User: A tryptophan near the end of the chain marks this site on a response regulatory domain-containing protein from Ponticaulis. How does my nanobody meet it?

The target, possibly one domain of the full protein: MTGPFSGHALLVEDNTIIALDVADMLESMGAAQVHVANNCDEAMDILNNHPIAYAVVDVMLDGQTCEPVALSLSQQAIPFIYASGMNELQASLPEAPNVTKPYSPDALLSALENSIRRGWDLKPA

The starting nanobody: QVQLQESGGGLVQPGGSLRLSCAASGSISSLLLVGWYRQPPGKQREWVATITKTGVLFYADSVKGRFAISRDNAKNTVYLQMNDLKPEDTAVYYCNAVEYYGNSWGQGTQVTVSS

In silico complex, binder last:
């Protein structure tokens, strides 16, 4: 029953309309549950308490960068993408695919498949 | 909502090949994902393969190297080429298409691998 977009997804997004829209898309693609975090503390709490399979992260929350989420995802080798309102991310953030707001569903899918494909390529045979 | 119809199932001996087709009632170029799932006798439905809108391919470990998913946008059809078939590949195979606001399933096609 599992596929490349299955499992628990983490969505870090403080705009409620965007969060609902993206969560619906991820559920349609096969996510078993989408965990929405509106701030950095909530995102870290979700990561610590749920088996997150992949994430979509806007690290710029209320004008501040949530580096701990990106670092934790990278350190755990959890596939993720940045969804930012900026053309470039701070150099201190781990490398991951990025989609710039406002983004289309196609752009979101393209970034996600790129990140998840890399995780699948690293799985033991 | 896109309508899906699978075909190409049948009875085949171990080591044989089949190609399944999933014909869509509309354009497949707009679909986010198209995937194949299967339900073995007495078991839950399981994922087999996915092709994304941009052409990225994913396979379950149990079929990797034996099955190939592909699509033909001009014919609005997605294929599953199944090679080196084994008795454990016996199942009803379902096509699934993901649109932005939901997904659709075909009716299924039976594949039986038996000596």
């Amino acid at each position: 029953m599992t596929g490349p977009f299955s499992g628990h997804a983490l969505l870090v997004e403080d705009n409620t309309i965007i969060a609902l829209d993206v969560a619906d898309m991820l559920e349609s693609m096969g996510a078993a549950q989408v965990h929405v975090a509106n701030n950095c503390d909530e995102a870290m709490d979700i990561l610590n308490n749920h088996p997150i399979a992949y994430a979509v992260v806007d690290v710029m929350l209320d004008g501040q960068t949530c580096e701990p989420v990106a670092l934790s995802l990278s350190q755990q080798a959890i596939p993720f993408i940045y969804a930012s309102g900026m053309n470039e991310l701070q150099a201190s953030l781990p490398e991951a695919p990025n989609v710039t707001k406002p983004y289309s569903p196609d752009a979101l899918l393209s970034a996600l498949e790129n990140s998840i494909r890399r995780g699948w390529d690293l799985k033991p045979a | 909502q896109v309508q899906l119809q699978e075909s190409g199932g049948g009875l085949v001996q171990p080591g044989g090949s089949l190609r399944l087709s999933c014909a869509a009632s509309g354009s497949i170029s707009s679909l986010l994902l198209v995937g194949w799932y299967r339900q073995p006798p007495g078991k839950q439905r399981e994922w087999v393969a996915t092709i994304t809108k941009t052409g990225v391919l994913f396979y379950a470990d149990s079929v990797k190297g034996r099955f190939a998913i592909s699509r033909d946008n001009a014919k609005n059809t997605v294929y599953l080429q199944m090679n080196d078939l084994k008795p454990e590949d016996t199942a009803v195979y379902y096509c699934n298409a993901v649109e932005y606001y939901g997904n659709s399933w075909g009716q299924g096609t039976q594949v039986t691998v038996s000596s």

Advisor: Every structure here is a prediction, and every binding outcome is inferred from those structures without any measurement. Numbering runs sequentially along each chain, with no antibody scheme.

That tryptophan, target W120, lies against binder framework residue W47 and CDR2 residue F58, which also meets target P4, F5, I116 and R117. In CDR1, L32 rests on target M25 and L109, and L33 on target F5 and M29. In CDR2, T52 and T54 hydrogen-bond to target E113, and K53 forms a salt bridge with target D106. CDR3 reaches target S28, M29 and P105. This design is the first baseline, and all mutations are in the binder.

User: What happens with V56T, Y59F and Y100M together?

Advisor: This mutant is predicted to boost binding and becomes the baseline. In CDR2, V56 rests against target E113 and R117, whereas the similarly sized threonine offers E113 a hydrogen bond. In CDR3, M100 keeps tyrosine's contact with target P105 and adds M25. Position 59 only grazes target W120 either way. The backbones of binder L57 and G102 gain hydrogen bonds to target R117 and S28, respectively, and binder Y101 meets target D24. No single mutation can take the credit.

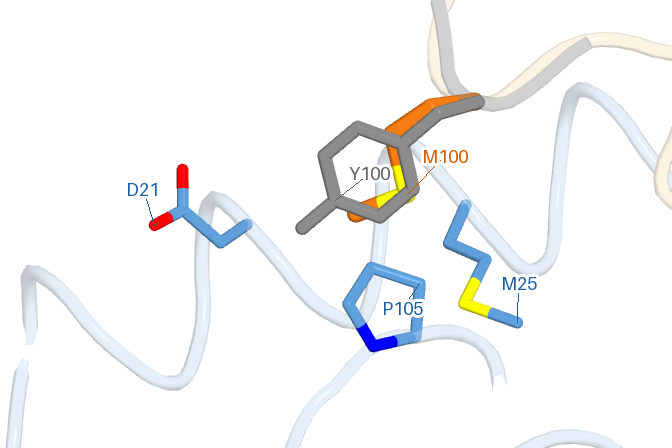
Y100M beside target D21, M25 and P105, with the old side chain gray, the new one orange and target residues blue. These views use one predicted model apiece and draw its polar contacts as dashes; some don't hold up in repeat predictions, and the text doesn't count them.

User: And L33I, F59M and Y101D?

Advisor: They are predicted to diminish binding sharply. I33 keeps target F5 and M29 and adds L109, while position 59 stays peripheral. D101 loses tyrosine's contact with target D24, possibly because the acids repel. Binder G102 also loses its bond to target S28, and binder F58 leaves target I116. The cause could lie with any of the three mutations.

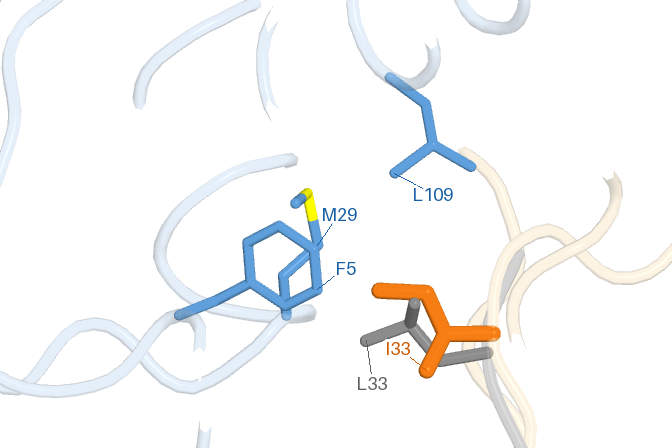
L33I with target F5, M29 and L109.

User: What about T50V in CDR2?

Advisor: It is predicted to be damaging. Both side chains merely brush target P4, and binder Y37 even gains a hydrogen bond to the backbone of target T2. The contacts do not explain the decline.

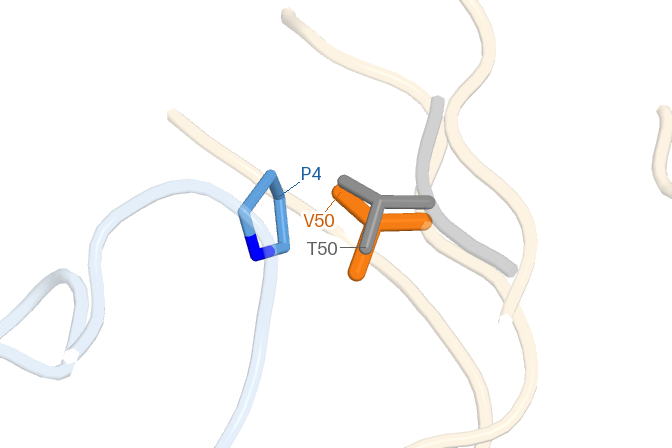
T50V next to target P4.

User: How does L32M fare?

Advisor: A large drop in binding is predicted. Methionine retains target M25 and L109 and reaches P105, but binder T56 and L57 lose their hydrogen bonds to target E113 and R117, and binder F58 leaves target F5. The longer side chain may shift the nanobody enough to disturb CDR2.

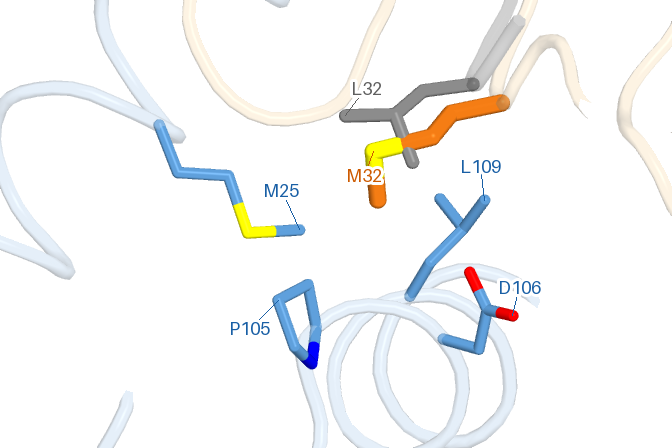
L32M among target M25, P105, D106 and L109.

User: Suppose L32I comes with M100F and N103Y?

Advisor: That mutant is predicted to be severely damaging. In the baseline, L32 and M100 share target M25, and N103 hydrogen-bonds to the backbone of target S28. The mutant has no reliable bound arrangement, so its contacts are unknown. Altered branching or the added rings might spoil the fit.

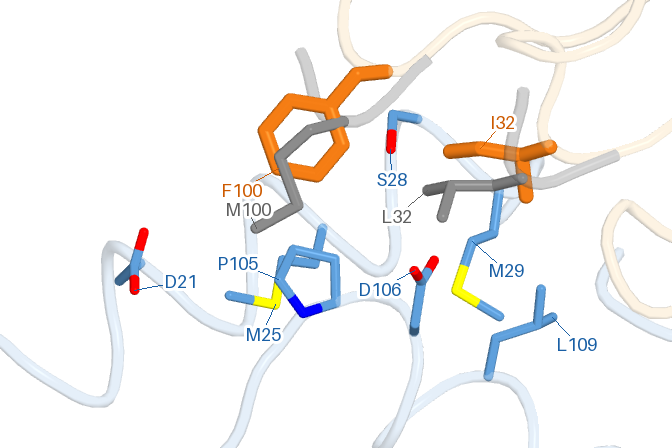
M100F and L32I with target D21, M25, S28, M29, P105, D106 and L109.

User: What does L33A do?

Advisor: It is predicted to diminish binding greatly. Alanine still touches target M29 but no longer reaches F5. Binder L32 picks up target M29, while binder F58 loses target I116 and W120. Leucine's bulk probably fills this hydrophobic patch and helps seat the rest of the interface.

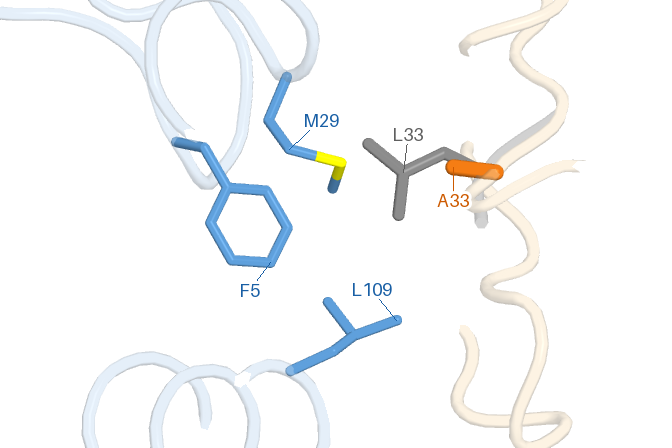
L33A beside target F5, M29 and L109.

User: And F58T?

Advisor: This mutation is predicted to be highly damaging. The phenyl ring spans target P4, F5, I116, R117 and W120, and with threonine the nanobody cannot be placed with confidence. A small polar side chain presumably cannot cover that broad surface.

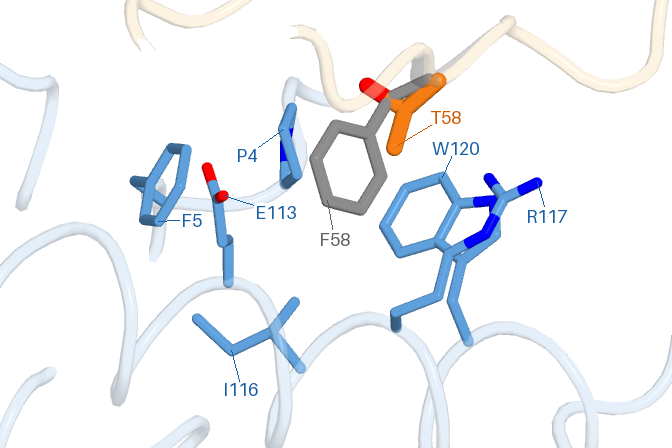
F58T laid onto the earlier design's pose, with target P4, F5, E113, I116, R117 and W120.

User: What about G102K in CDR3?

Advisor: It is predicted to diminish binding. Glycine's backbone hydrogen-bonds to target S28, whereas lysine hardly meets that residue, and binder F58 loses target F5. Glycine may permit a loop shape that lysine adopts less easily.

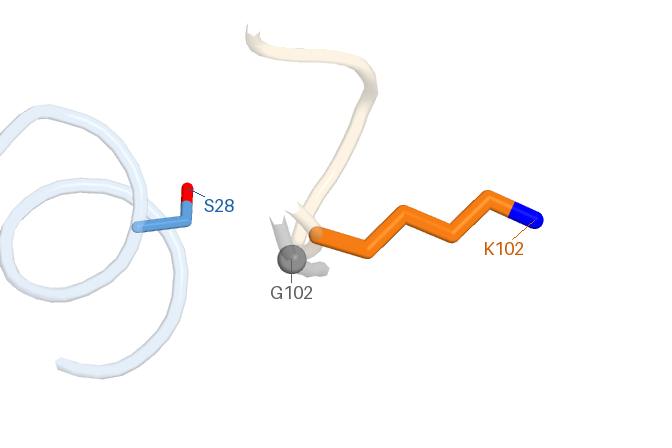
G102K next to target S28.

User: How about T54K in CDR2?

Advisor: This mutant is predicted to be advantageous and is the new baseline. Threonine hydrogen-bonds to target E113. Lysine gives up that bond but still lies along E113, contacts target S110, and hydrogen-bonds to both S110 and N114. Its length seems to suit this polar stretch of helix, and its charge may complement the glutamate. Binder L33 also gains target L109.

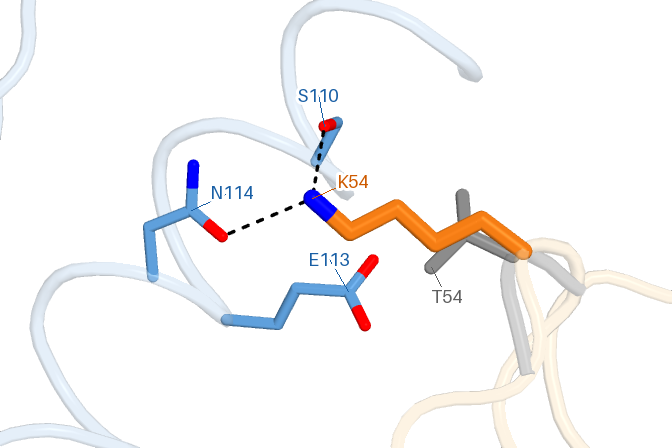
T54K with target S110, E113 and N114.

User: What follows from L32E?

Advisor: It is predicted to diminish binding steeply. Leucine sits on target M25 and L109, while glutamate yields no dependable pose. Burying a charge against those nonpolar side chains is probably costly.

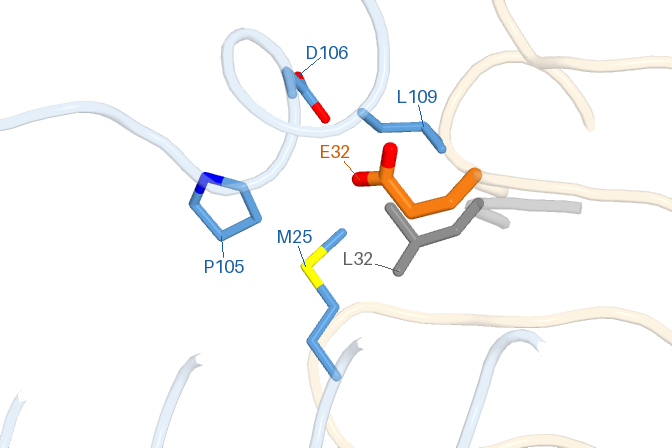
L32E among target M25, P105, D106 and L109.

User: And T56Y?

Advisor: The mutation is predicted to be very damaging. Threonine hydrogen-bonds to target E113 and leans on R117, but with tyrosine the binding mode is uncertain. Since valine and threonine are both accommodated here, the ring may simply be too large.

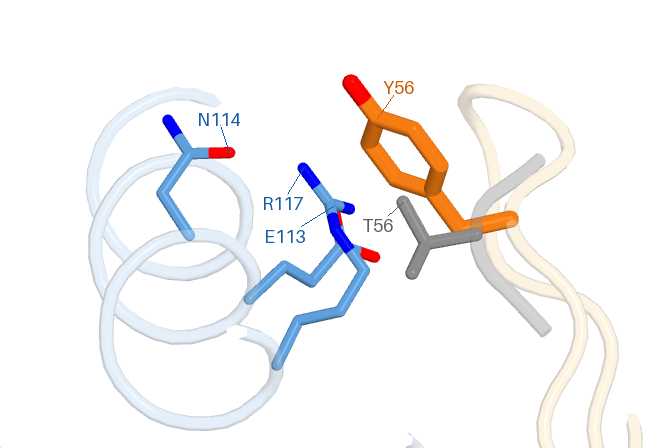
T56Y beside target E113, N114 and R117.

User: What does T50V do on the present baseline?

Advisor: It is again predicted to diminish binding. Valine now makes fuller contact with target P4, and binder F58 and W105 gain target E113 and M1, respectively, but binder T52 loses target F5. Added contacts need not mean a better design. Threonine's hydroxyl may have a role that these contacts do not reveal.

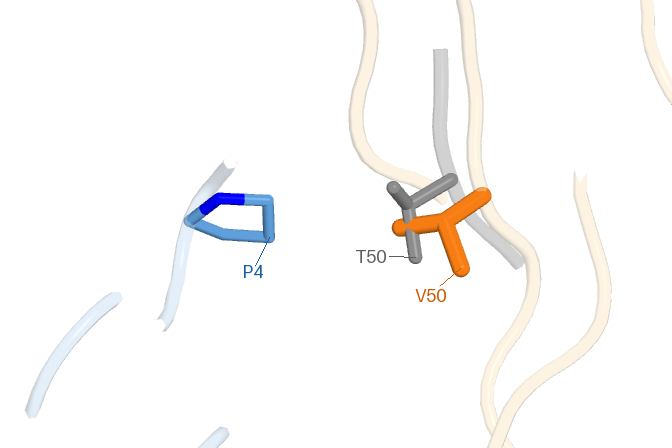
T50V with target P4.

User: How do T52V, K53R and Y101V behave together?

Advisor: They are predicted to be strongly damaging, and no trustworthy complex emerges. V52 lacks the hydroxyl that threonine offers target E113. R53 keeps the charge but changes the shape of the group that pairs with target D106. Y101 only skims target D21, D24 and S28 in this baseline. Disturbed polar contacts in CDR2 are a plausible cause, though the effects cannot be separated.

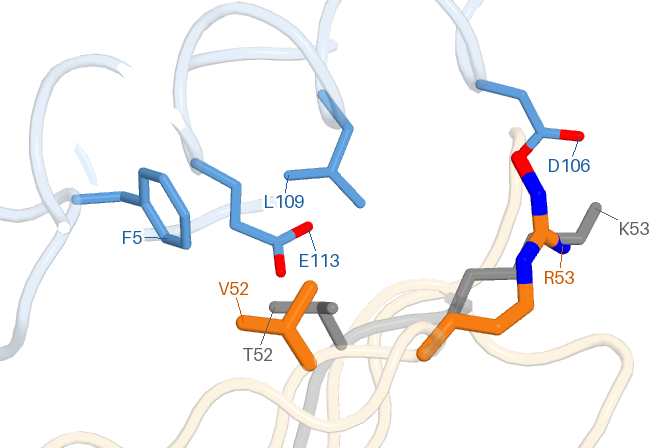
T52V and K53R with target F5, D106, L109 and E113.

User: What about L32H?

Advisor: It is predicted to diminish binding substantially. Histidine keeps target L109 but loses M25, and binder T52 slips off target F5. A flat, polar ring appears to be a poor substitute for leucine here.

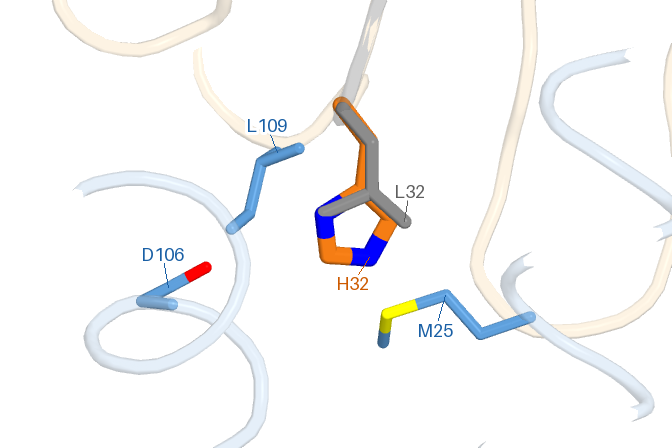
L32H beside target M25, D106 and L109.

User: And L32H combined with L57Y and F58Y?

Advisor: This mutant is also predicted to be severely damaging. Its placement is too uncertain to tell whether position 57 keeps its backbone bond to target R117, or ring 58 its seat on target P4, I116, R117 and W120. Because L32H alone fares so poorly, this says little about either tyrosine.

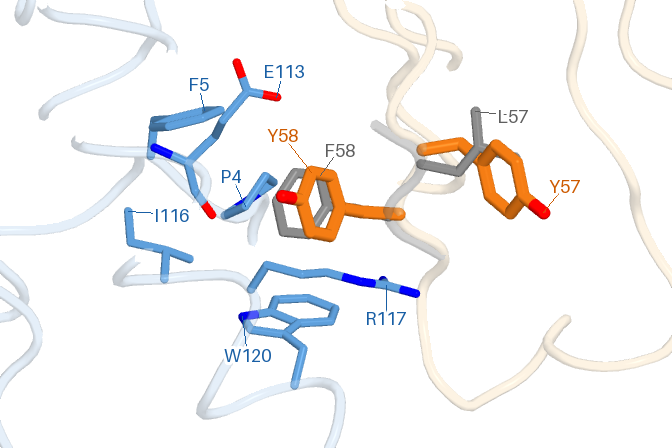
F58Y and L57Y laid onto the earlier design's pose, with target P4, F5, E113, I116, R117 and W120.

User: How does L32V compare with the baseline?

Advisor: It is predicted to diminish binding drastically, leaving no well-defined pose. Valine is hydrophobic but may be too short to bridge target M25 and L109. Taken with methionine, glutamate and histidine, it suggests that this position needs leucine's shape as well as its nonpolar character.

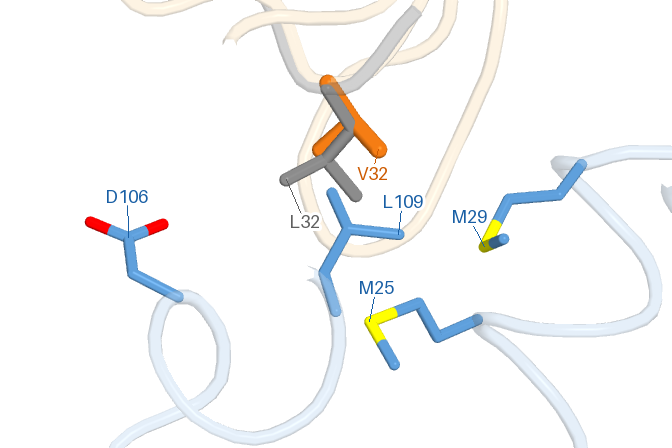
L32V among target M25, M29, D106 and L109.

User: What about V98A in CDR3?

Advisor: It is predicted to boost binding, and this mutant becomes the baseline. Valine contacts target S28 and M29, while alanine keeps only M29. Nearby, the backbone of binder E99 gains a hydrogen bond to target S28, and binder Y101 gains one to target D21. Binder L32 adds target M29, although binder L33 loses target L109. Less bulk may let CDR3 settle more snugly against the helix.

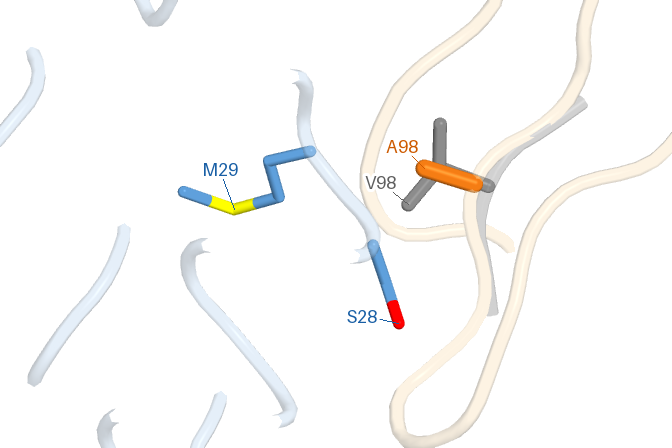
V98A with target S28 and M29.

User: What happens with F59N, A98Y and G102K?

Advisor: The combination is predicted to be highly damaging, with no credible docked position. Tyrosine may crowd target M29 where alanine fits, and G102K by itself costs the backbone bond to target S28 on an earlier baseline. F59 scarcely touches target W120, but a contribution from its replacement cannot be excluded.

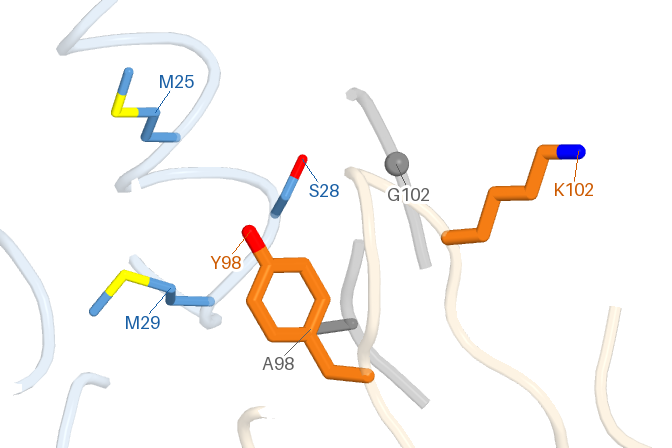
A98Y and G102K beside target M25, S28 and M29.

User: And F58V?

Advisor: It is predicted to diminish binding greatly. Valine keeps target W120 but loses P4, I116 and R117. Binder W47 leaves target W120, binder T52 leaves target F5, and binder L57 loses its bond to target R117. New contacts from binder Y37 to target M1, and between the backbones of binder M100 and target M25, do not compensate. As with threonine, the side chain seems too small to replace the ring.

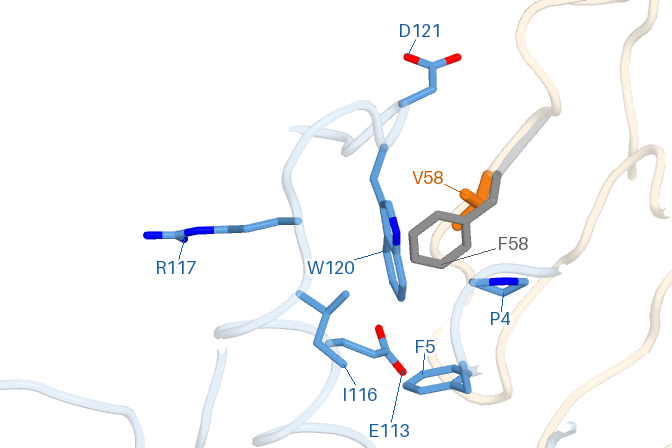
F58V with target P4, F5, E113, I116, R117, W120 and D121.

User: Which design comes out best overall?

Advisor: The baseline carrying T54K, V56T, Y59F, V98A and Y100M, which is predicted to bind far better than the starting nanobody.

Its sequence is: QVQLQESGGGLVQPGGSLRLSCAASGSISSLLLVGWYRQPPGKQREWVATITKKGTLFFADSVKGRFAISRDNAKNTVYLQMNDLKPEDTAVYYCNAAEMYGNSWGQGTQVTVSS

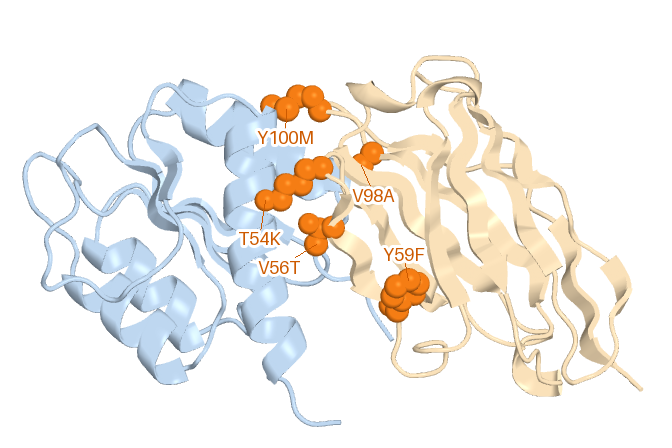
The whole final complex, with the target pale blue, the binder pale orange and side chains that differ from the start as orange spheres.

User: So what does this target want from a binder?

Advisor: The predictions favor closely fitted hydrophobic anchors: leucine at binder position 32 against target M25, M29 and L109, leucine at 33 against target F5 and M29, and phenylalanine at 58 across target P4, I116, R117 and W120.

Around those anchors, they favor polar partners for the target's helices. Lysine at 54 reaches target S110 and N114, threonines at 52 and 56 bond to target E113, and lysine at 53 pairs with target D106, though only the benefit of K54 is isolated. In CDR3, alanine at 98 and glycine at 102 appear to help the backbone approach target S28, while methionine at 100 covers target M25 and P105.

The predictions argue against shrinking the anchors, putting charge, polarity or a different shape at 32, exchanging threonine for valine at 50, and placing large side chains at 56, 102 or probably 98.